Antibody edits against a Streptomyces phosphopantetheine-binding protein

How can an antibody cover exposed leucines and phenylalanines while accommodating the acidic side chains around them? Oily surfaces favor close packing, whereas charged groups need water or polar partners. This is the problem posed by a helical patch on a Streptomyces phosphopantetheine-binding protein.

Target sequence: MSPEAQQDAEHPGGADRPPYVAPRTPAEQQVADVWSALLNVERVGAHDDFFGLSGTSLLLLRLSARLEAASGSPVDLAKLFEATTVEAQALLIGRQQPEPDGPKLVRRSRPGAESQ

Starting antibody variable domains: VH: DVQLQESGPSLVKPSQTLSLTCSVTGDSITSGRWSWIRKFPGNRLEYMGYVGPYGFTAYNPSLKSRISITRDTSKNQYYLDLNSVTTEDTATYYCANILRGYWGQGTLVTVSA VL: DIVLTQSPATLSVTPGNSVSLSCRASQSVYIFLHWYQQKSHESPRLLIKYATTLHSGIPSRFSGSGSGTDFTLSINSVETEDFGMYFCQQIFSTAMTFGGGTKLEIK

Here is the predicted structure of the unmutated complex.
């Protein structure tokens, strides 16, 4: 008896994606928007997987360039290959983003191009 | 630590289906690419295919008409079915997550009348 | 399919000397090439990922270089434990492929 039937049960009606979780941070939203454009998927959630949405190594090259442009920080291609979810990629670009300028407790007060 | 362990028959008759199980501990098969690879006598390695996070599968074109890779995330296991085997399918079969560097110990399957 | 051609098929070396193993791809795979060691009766062991990155726990005498179509695995000062088979694998295409292997043996 082939486990093929079990795989189909795991994908009844194509529902094998994780439950949708809206991007929860600006970095997750940036990643999700880039994926939506590259993969032609209308709604990309924080727990979606790039290769599970039919991403390829060729598209990963384009993803790297687009994420760098969107985040303003270099993105290591090899690290992107291993960070397969929106959440994981957002962590990569979030660690590389400049820290907000301003008082530690002032929350979102802003300063422009400040140090890390 | 992550462990992958192959299980299944060591002897299969020609024309039958070869069915193997990979049991994974220490990591979840709900993410990543979970593969089957085989090594023929004479040290030639052949990538057979994988199952991905959403159950997406990709197979070696030379096997596409005979191979099926499936998974059961509740058991954290994934499976190989290879139909219509011949003696040329005699090999050591490995389950692996090659991107993360995890390999099972391998299981020798002999196809013989 | 992307064909990986490894050379030489067999390489004899005296322990202490350094060697280089070649892997040539039939088309560009960028950096998406891994190197493995496999000793008799063992599973493949990942040595180098993404052409040049040393995998965790692998001795620094191993190194990888190259991109595109020409790749090299170098072993500086070969030790007796290094003898065995070495394979390259491309992970660029979904039909991932392995090279035919290089056997490293004592001279």
């Amino acid at each position: 008896m082939s486990p093929e039937a079990q795989q189909d049960a795991e994908h009844p009606g194509g529902a094998d994606r994780p439950p949708y979780v809206a991007p929860r941070t600006p970095a997750e939203q940036q990643v999700a928007d880039v994926w939506s454009a590259l993969l032609n998927v209308e709604r990309v959630g924080a727990h979606d997987d790039f290769f599970g949405l039919s991403g390829t190594s060729l598209l990963l090259l384009r993803l790297s360039a687009r994420l760098e442009a969107a985040s303003g920080s270099p993105v290591d291609l090899a690290k992107l290959f291993e960070a397969t979810t929106v959440e994981a990629q957002a962590l990569l670009i979030g660690r590389q983003q400049p820290e907000p300028d301003g008082p530690k407790l002032v929350r979102r007060s802003r300063p422009g191009a400040e140090s890390q | 630590d992550v462990q992958l362990q192959e299980s299944g028959p060591s002897l299969v008759k020609p024309s039958q289906t070869l069915s193997l199980t990979c049991s994974v501990t220490g990591d979840s098969i709900t993410s990543g690419r979970w593969s089957w690879i085989r090594k023929f006598p004479g040290n030639r390695l052949e990538y057979m295919g994988y199952v991905g996070p959403y159950g997406f599968t990709a197979y070696n074109p030379s096997l596409k008409s005979r191979i099926s890779i499936t998974r059961d995330t509740s058991k954290n296991q994934y499976y190989l079915d290879l139909n219509s085997v011949t003696t040329e399918d005699t090999a050591t079969y490995y389950c692996a997550n090659i991107l993360r560097g995890y390999w099972g110990q391998g299981t020798l399957v002999t196809v013989s009348a | 399919d992307i064909v990986l051609t490894q050379s030489p098929a067999t390489l004899s070396v005296t322990p202490g000397n350094s060697v280089s193993l070649s892997c040539r791809a039939s088309q560009s795979v960028y950096i998406f090439l891994h190197w493995y060691q496999q000793k008799s009766h063992e599973s493949p062991r990942l040595l180098i990922k993404y052409a040049t990155t040393l995998h965790s726990g692998i001795p620094s005498r191993f190194s990888g270089s190259g991109s595109g179509t020409d790749f090299t695995l170098s072993i500086n000062s070969v030790e007796t434990e290094d003898f065995g088979m070495y394979f390259c694998q491309q992970i660029f295409s979904t039909a991932m492929t392995f090279g035919g292997g290089t056997k490293l043996e004592i001279k």

Every structure here is a model, and every verdict on binding is computed rather than measured. HC and LC mark the antibody's heavy and light chains, each numbered sequentially, and residues without either label belong to the target.

At the start, HC Leu99, LC Phe32, LC Tyr50 and LC Ile91 surround target Phe81, while HC Arg33 rests on Phe51. Each variant is built on the current lead, initially this starting design.

1. How does predicted binding shift, if at all, with LC I31L? It shifts sharply downward. LC Ile31, in the first light-chain loop, packs against Leu77, but with leucine there the antibody has no reliable pose. The two side chains differ only in branching, so shape may matter, though the contacts cannot show how.

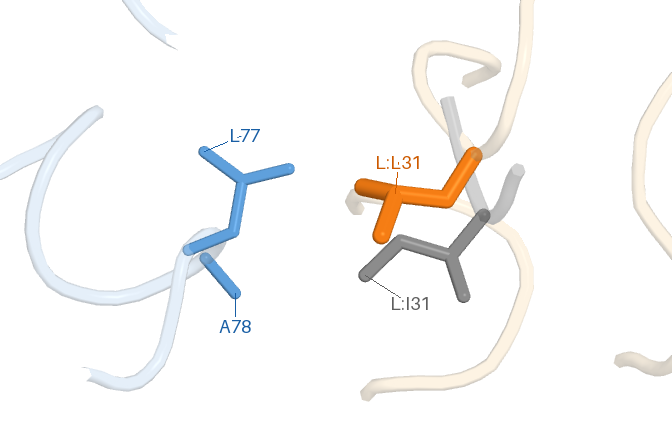
LC I31L beside target Leu77 and Ala78, with the old side chain gray, the new one orange and target residues blue. Only one of the repeated predictions is pictured each time, with dashes for its possible hydrogen bonds; the text goes by what most predictions agree on, which may be fewer bonds.

2. Which is predicted to bind more tightly, the HC F56V variant or the current lead? The variant, which becomes the lead. In the second heavy-chain loop, HC Phe56 makes no lasting contact, whereas valine sits against Gly52. The pose shifts and LC Tyr50 gains a hydrogen bond to Glu82, so the benefit may come partly from reseating the antibody.

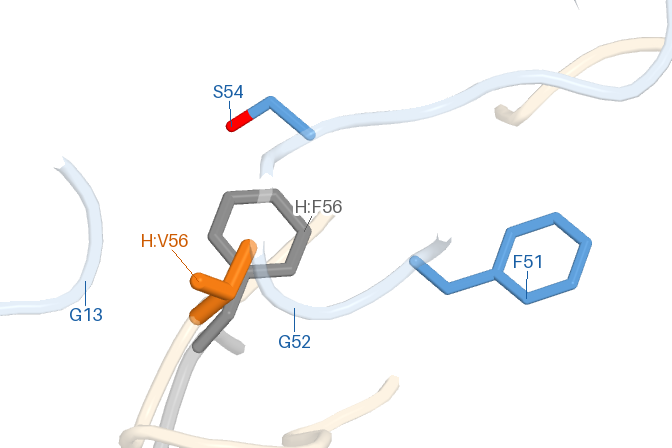
HC F56V with target Gly13, Phe51, Gly52 and Ser54.

3. Is the interaction likely to be reinforced by HC R33K/P53M/Y54R? No, it is likely to be badly undermined. In the lead, HC Arg33 covers Phe51 and HC Pro53 meets Asp49 and Gly52. HC Tyr54 lies across Gly13, Asp16, Arg17, Pro18, Asp49, Gly52 and Leu53, hydrogen bonding to the Asp49 backbone. The variant finds no dependable pose, and no one edit can be blamed.

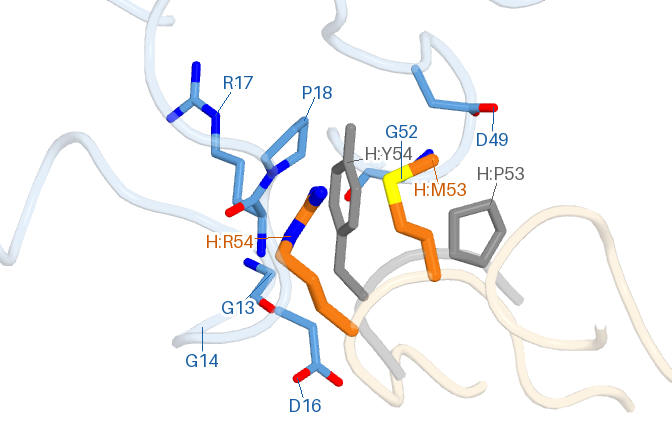
HC Y54R/P53M, laid onto the earlier design's pose, near target Gly13, Asp16, Arg17, Pro18, Asp49 and Gly52.

4. What is the call on HC Y54M: keep, cut or indifferent? Cut; predicted binding worsens greatly. The antibody adopts a different pose, in which methionine only grazes Ala69. A flexible, nonpolar chain apparently cannot replace the tyrosine's flat ring and hydrogen bond against the target's loops.

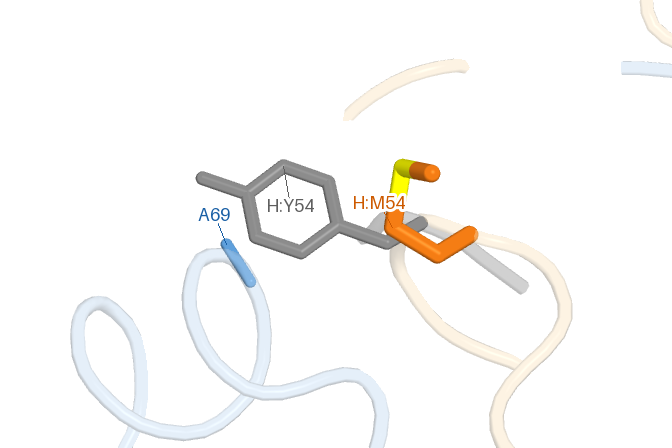
HC Y54M near target Ala69, with the old binder laid onto the new pose.

5. Would HC Y54A leave the antibody binding any differently from the current lead? Yes, far more weakly in the prediction. Again the tyrosine's broad contact gives way to a different pose and a faint touch on Ala69. Alanine adds no bulk that could clash, which suggests that the loss comes from removing what tyrosine provides.

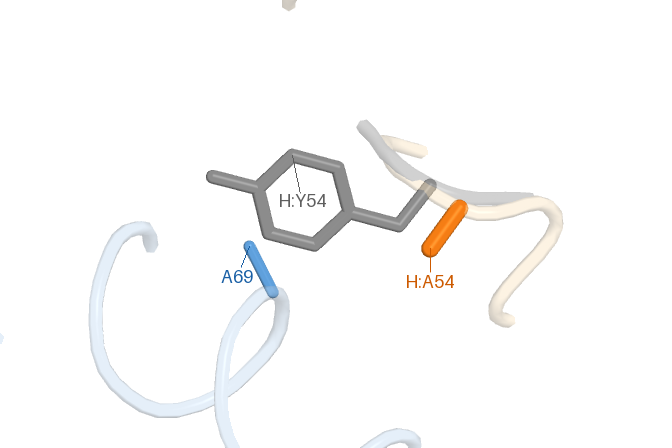
HC Y54A near target Ala69, with the old binder laid onto the new pose.

6. Weaker or stronger: the modelled binding with LC A95S? Stronger, and the edit is carried forward. Neither alanine nor serine at this spot in the third light-chain loop holds a steady target contact. HC Arg33 newly packs against Phe81, hinting at an indirect effect, but the contacts do not explain the link.

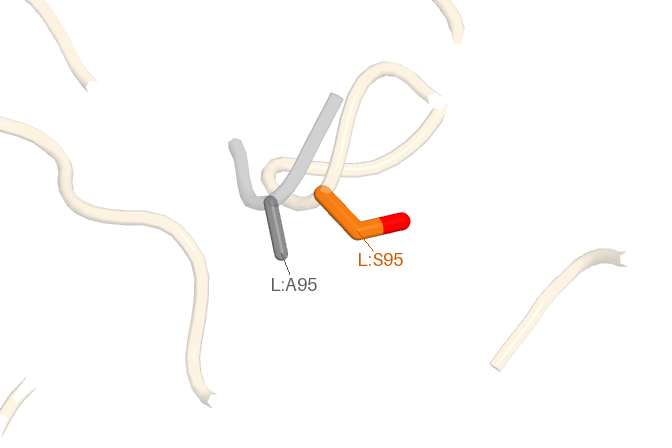
LC A95S, with no target residue close enough to be drawn.

7. Which way does predicted binding move with HC L99N/LC Y50N? It moves upward, and both edits enter the lead. At HC 99, in the third heavy-chain loop, asparagine touches Phe81 as leucine did. LC Asn50, in the second light-chain loop, keeps Phe81 but gives up Ala78 and the Glu82 hydrogen bond. Elsewhere LC Phe32 gains Leu60, HC Tyr54 settles against Gly13, and HC Arg33 leaves Phe81. These mixed changes offer no clear cause.

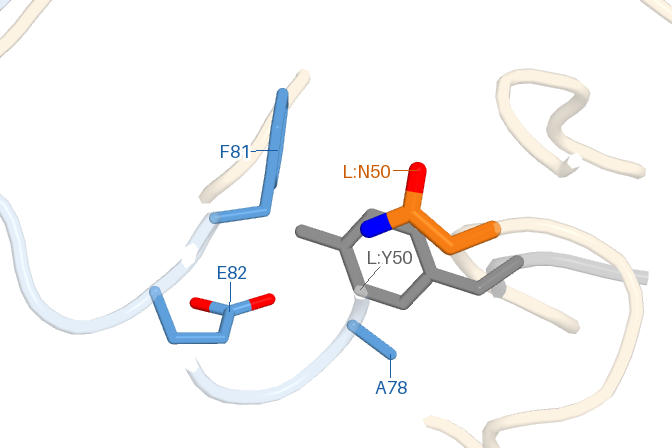
LC Y50N with target Ala78, Phe81 and Glu82.

8. Between HC Y54R/LC I91V and the current lead, which is expected to bind more tightly? The lead, by a wide margin. HC Arg54 hydrogen bonds to the Gly13 and Gly52 backbones but loses the tyrosine's hold on Pro18, Asp49 and Leu53. In the third light-chain loop, the shorter LC Val91 keeps its backbone hydrogen bond to Ser57 yet no longer reaches Phe81. The new bonds seem not to repay the lost packing, though either edit could be responsible.

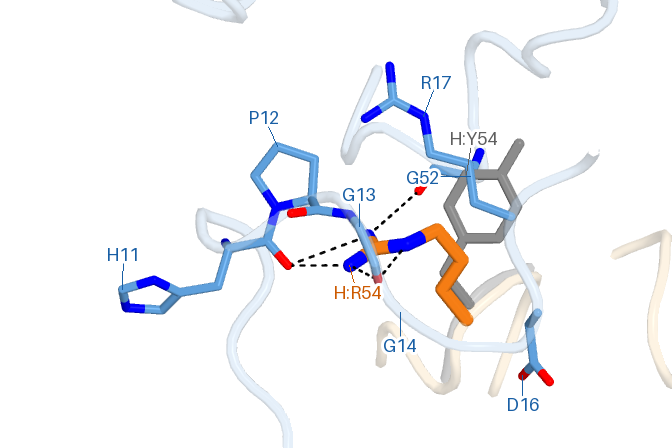
HC Y54R near target Pro12, Gly13, Asp16, Arg17 and Gly52, with the old binder laid onto the new pose.

9. Is HC V56Y/LC N50I likely to reinforce the interaction? No, it is likely left much as it is, and the lead stands. HC 56 only brushes the target, whether as valine or tyrosine. LC Ile50 adds Leu77 and Ala78 to the Phe81 contact. The pose shifts, bringing hydrogen bonds to Asp48 and Asp49 but costing contacts with Gly13 and Leu60, so gains and losses may cancel.

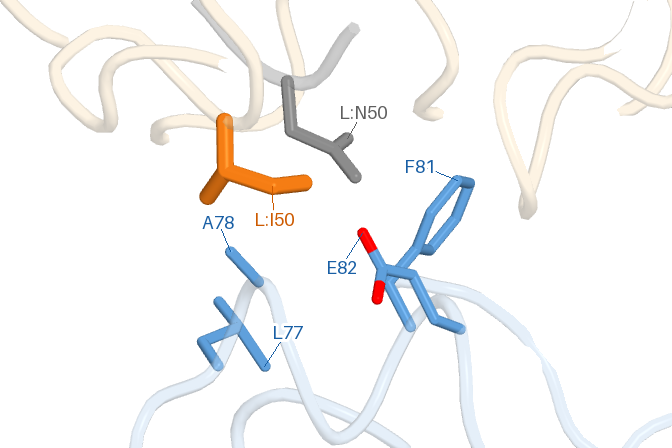
LC N50I with target Leu77, Ala78, Phe81 and Glu82.

10. Keep, cut or indifferent on LC N50Y? Indifferent; predicted binding is about flat, so asparagine stays. Tyrosine recovers Ala78 and the Glu82 hydrogen bond, and HC Arg33 returns to Phe81, while LC Phe32 loses Leu60. Since undoing this half of variant 7 changes little, HC L99N probably supplied that earlier gain.

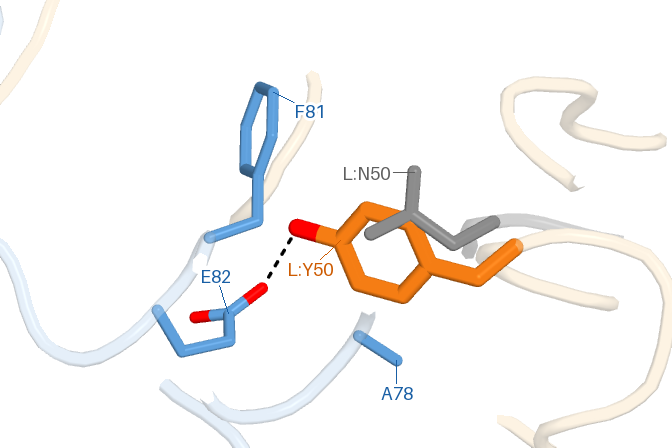
LC N50Y with target Ala78, Phe81 and Glu82.

11. Would HC P53S/LC I31F/LC I91Q bind any differently from the current lead? Yes, it is predicted to bind much more weakly, with no trustworthy pose. In the lead, HC Pro53 meets Asp49 and Gly52, LC Ile31 covers Leu77 and Ala78, and LC Ile91 touches Phe81. Added loop flexibility, a bulky ring or a polar amide on an oily surface could each be the cause.

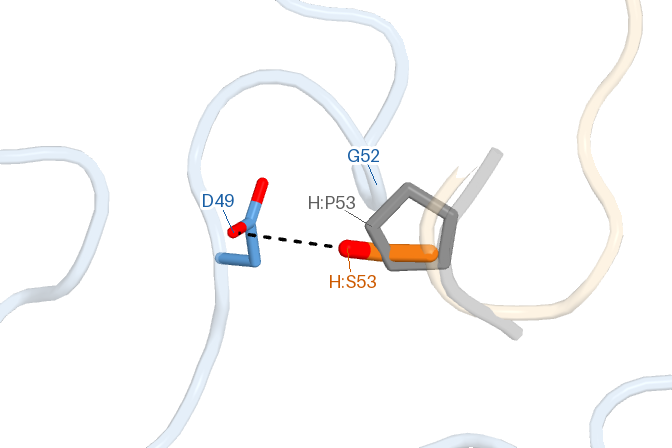
HC P53S with target Asp49 and Gly52.

12. Is computed binding weaker or stronger with HC P53H/Y54N/V56W? Far weaker. No convincing pose emerges once the proline beside Asp49, the widely engaged tyrosine and the lightly touching valine are all replaced. Losing HC Tyr54 is a plausible cause given variants 4 and 5, but it is not isolated here.

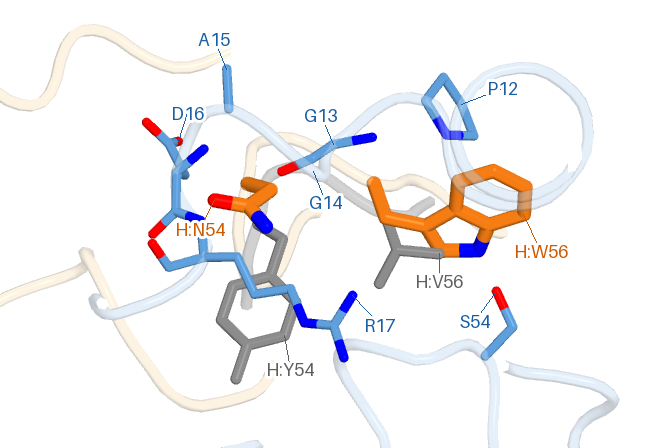
HC Y54N/V56W, laid onto the earlier design's pose, near target Pro12 through Arg17 and Ser54.

13. What shift, if any, is predicted for HC P53Y/LC N50D? A steep one downward, with no settled pose. Tyrosine replaces a compact, rigid proline against Asp49 and Gly52. Aspartate puts a negative charge at a position that touches Phe81 and lies near Glu82. Crowding and charge repulsion are both possible explanations.

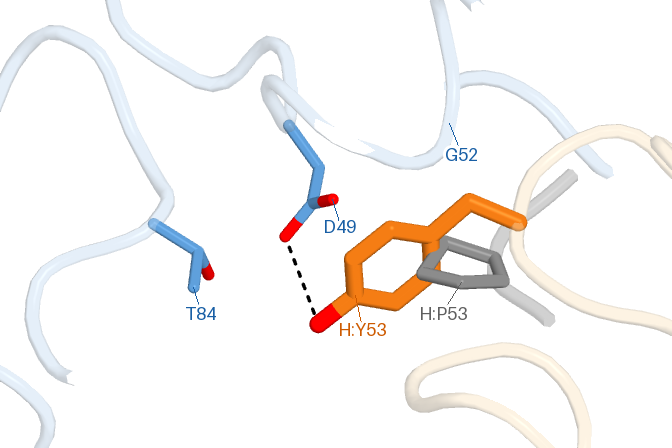
HC P53Y with target Asp49, Gly52 and Thr84.

14. Which should bind more tightly in the model, LC F32T or the current lead? The lead does. LC Phe32, in the first light-chain loop, spans Ser57, Leu60, Leu77 and Phe81, whereas threonine reaches only Phe81. HC Asn99, LC Asn50 and LC Ile91 all lose Phe81 too, although LC Phe92 picks up Leu61. The large ring appears to hold this hydrophobic cluster together.

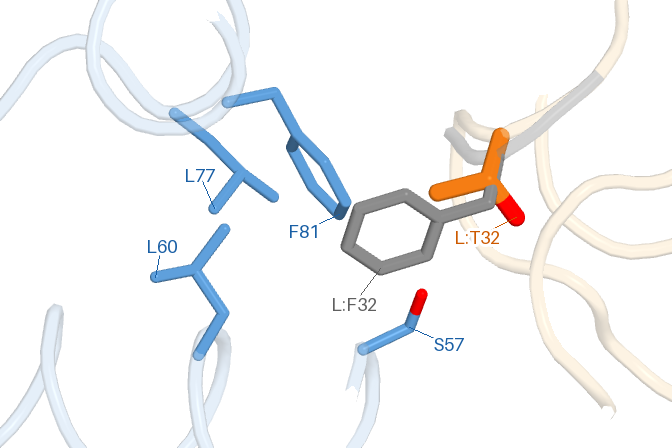
LC F32T with target Ser57, Leu60, Leu77 and Phe81.

15. Is the interaction likely to be strengthened by HC Y54H/N99W? No, it is likely to be severely weakened. HC His54 trades most of the tyrosine's contacts for packing on Pro18 and His47 and a hydrogen bond to Glu87. HC Trp99 touches only Phe81, as asparagine did, despite its bulk. Contacts with Gly52, Ala78 and Leu60 are lost elsewhere, and the two edits' effects cannot be separated.

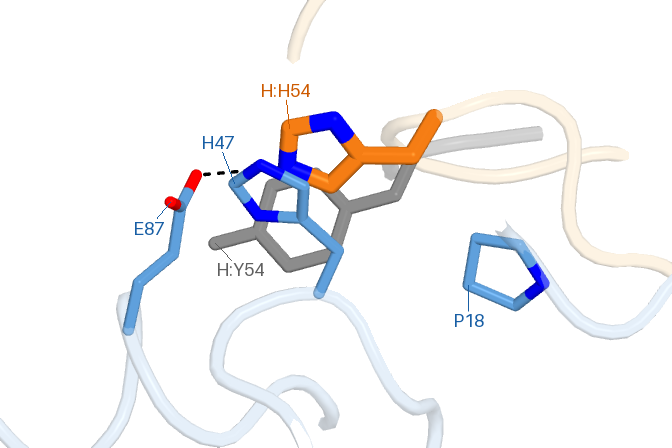
HC Y54H near target Pro18, His47 and Glu87, with the old binder laid onto the new pose.

16. What is the call on HC Y54H/HC A58I/LC N50Y? Keep; predicted binding improves, making this the lead. HC His54 again finds Pro18, His47 and Glu87. HC Ile58 reaches Phe51, where alanine had no steady contact, and LC Tyr50 regains Ala78 and Glu82. As the pose shifts, HC Arg33 packs on Phe81 and hydrogen bonds to its backbone, HC Pro53 moves from Asp49 and Gly52 to Thr85, and HC Arg71 loses a salt bridge with Asp16. Histidine makes the same contacts as in variant 15, so its value seems to depend on the accompanying edits.

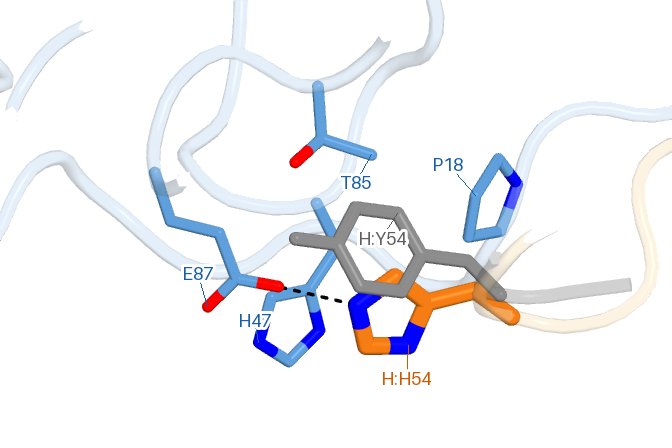
HC Y54H near target Pro18, His47, Thr85 and Glu87, with the old binder laid onto the new pose.

17. Would HC R33A/LC F92Q change how the antibody binds relative to the current lead? Yes, it is expected to bind far more weakly. Alanine in the first heavy-chain loop forfeits the arginine's packing and hydrogen bond at Phe81. LC Gln92 hydrogen bonds to the Ser57 and Leu58 backbones but lacks the phenylalanine's packing on them. The shifted pose brings hydrogen bonds to Asp49 and Phe81 while shedding contacts with Pro18, Leu61 and Leu77. Polar gains again seem a poor exchange for packing, though neither edit is tested alone.

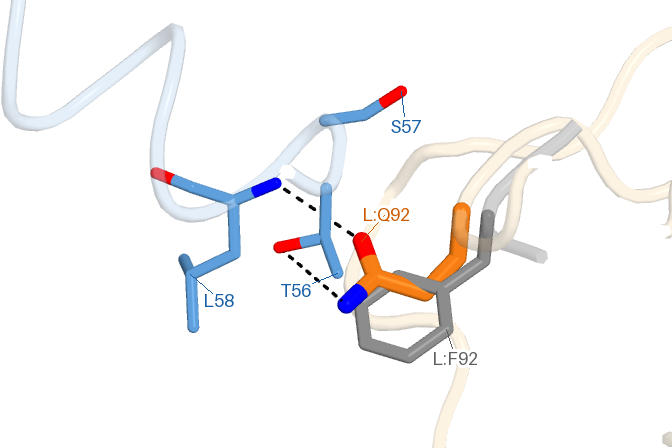
LC F92Q near target Thr56, Ser57 and Leu58, with the old binder laid onto the new pose.

The best design overall is variant 16, whose confidently modelled interface is predicted to bind far better than the start. It carries HC Y54H/F56V/A58I/L99N and LC A95S, with LC 50 back at its original tyrosine.

Final sequences: VH: DVQLQESGPSLVKPSQTLSLTCSVTGDSITSGRWSWIRKFPGNRLEYMGYVGPHGVTIYNPSLKSRISITRDTSKNQYYLDLNSVTTEDTATYYCANINRGYWGQGTLVTVSA VL: DIVLTQSPATLSVTPGNSVSLSCRASQSVYIFLHWYQQKSHESPRLLIKYATTLHSGIPSRFSGSGSGTDFTLSINSVETEDFGMYFCQQIFSTSMTFGGGTKLEIK

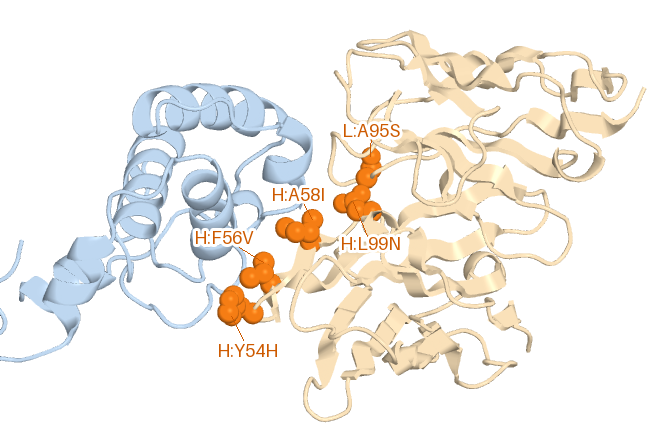
The final complex, with the target pale blue, the antibody pale orange and side chains that differ from the start as orange spheres.

What does this target want from a binder? The predictions favor close packing over Phe81, Leu77 and the Ser57 helix, with a large aromatic at LC 32 and isoleucine at LC 31. They also favor retaining LC Ile91, LC Phe92, HC Arg33 and HC Pro53, although these are changed only in combinations. HC 54 does best with a ring that can hydrogen bond: tyrosine, or histidine in a design where HC Ile58 covers Phe51. Valine at HC 56, asparagine at HC 99 and serine at LC 95 are favored too, while LC 50 accepts tyrosine or asparagine.

The predictions argue against methionine or alanine at HC 54, leucine at LC 31 and shrinking LC 32 to threonine. More tentatively, they discourage an acid near Glu82, tryptophan at HC 99, and giving up snug packing for extra hydrogen bonds.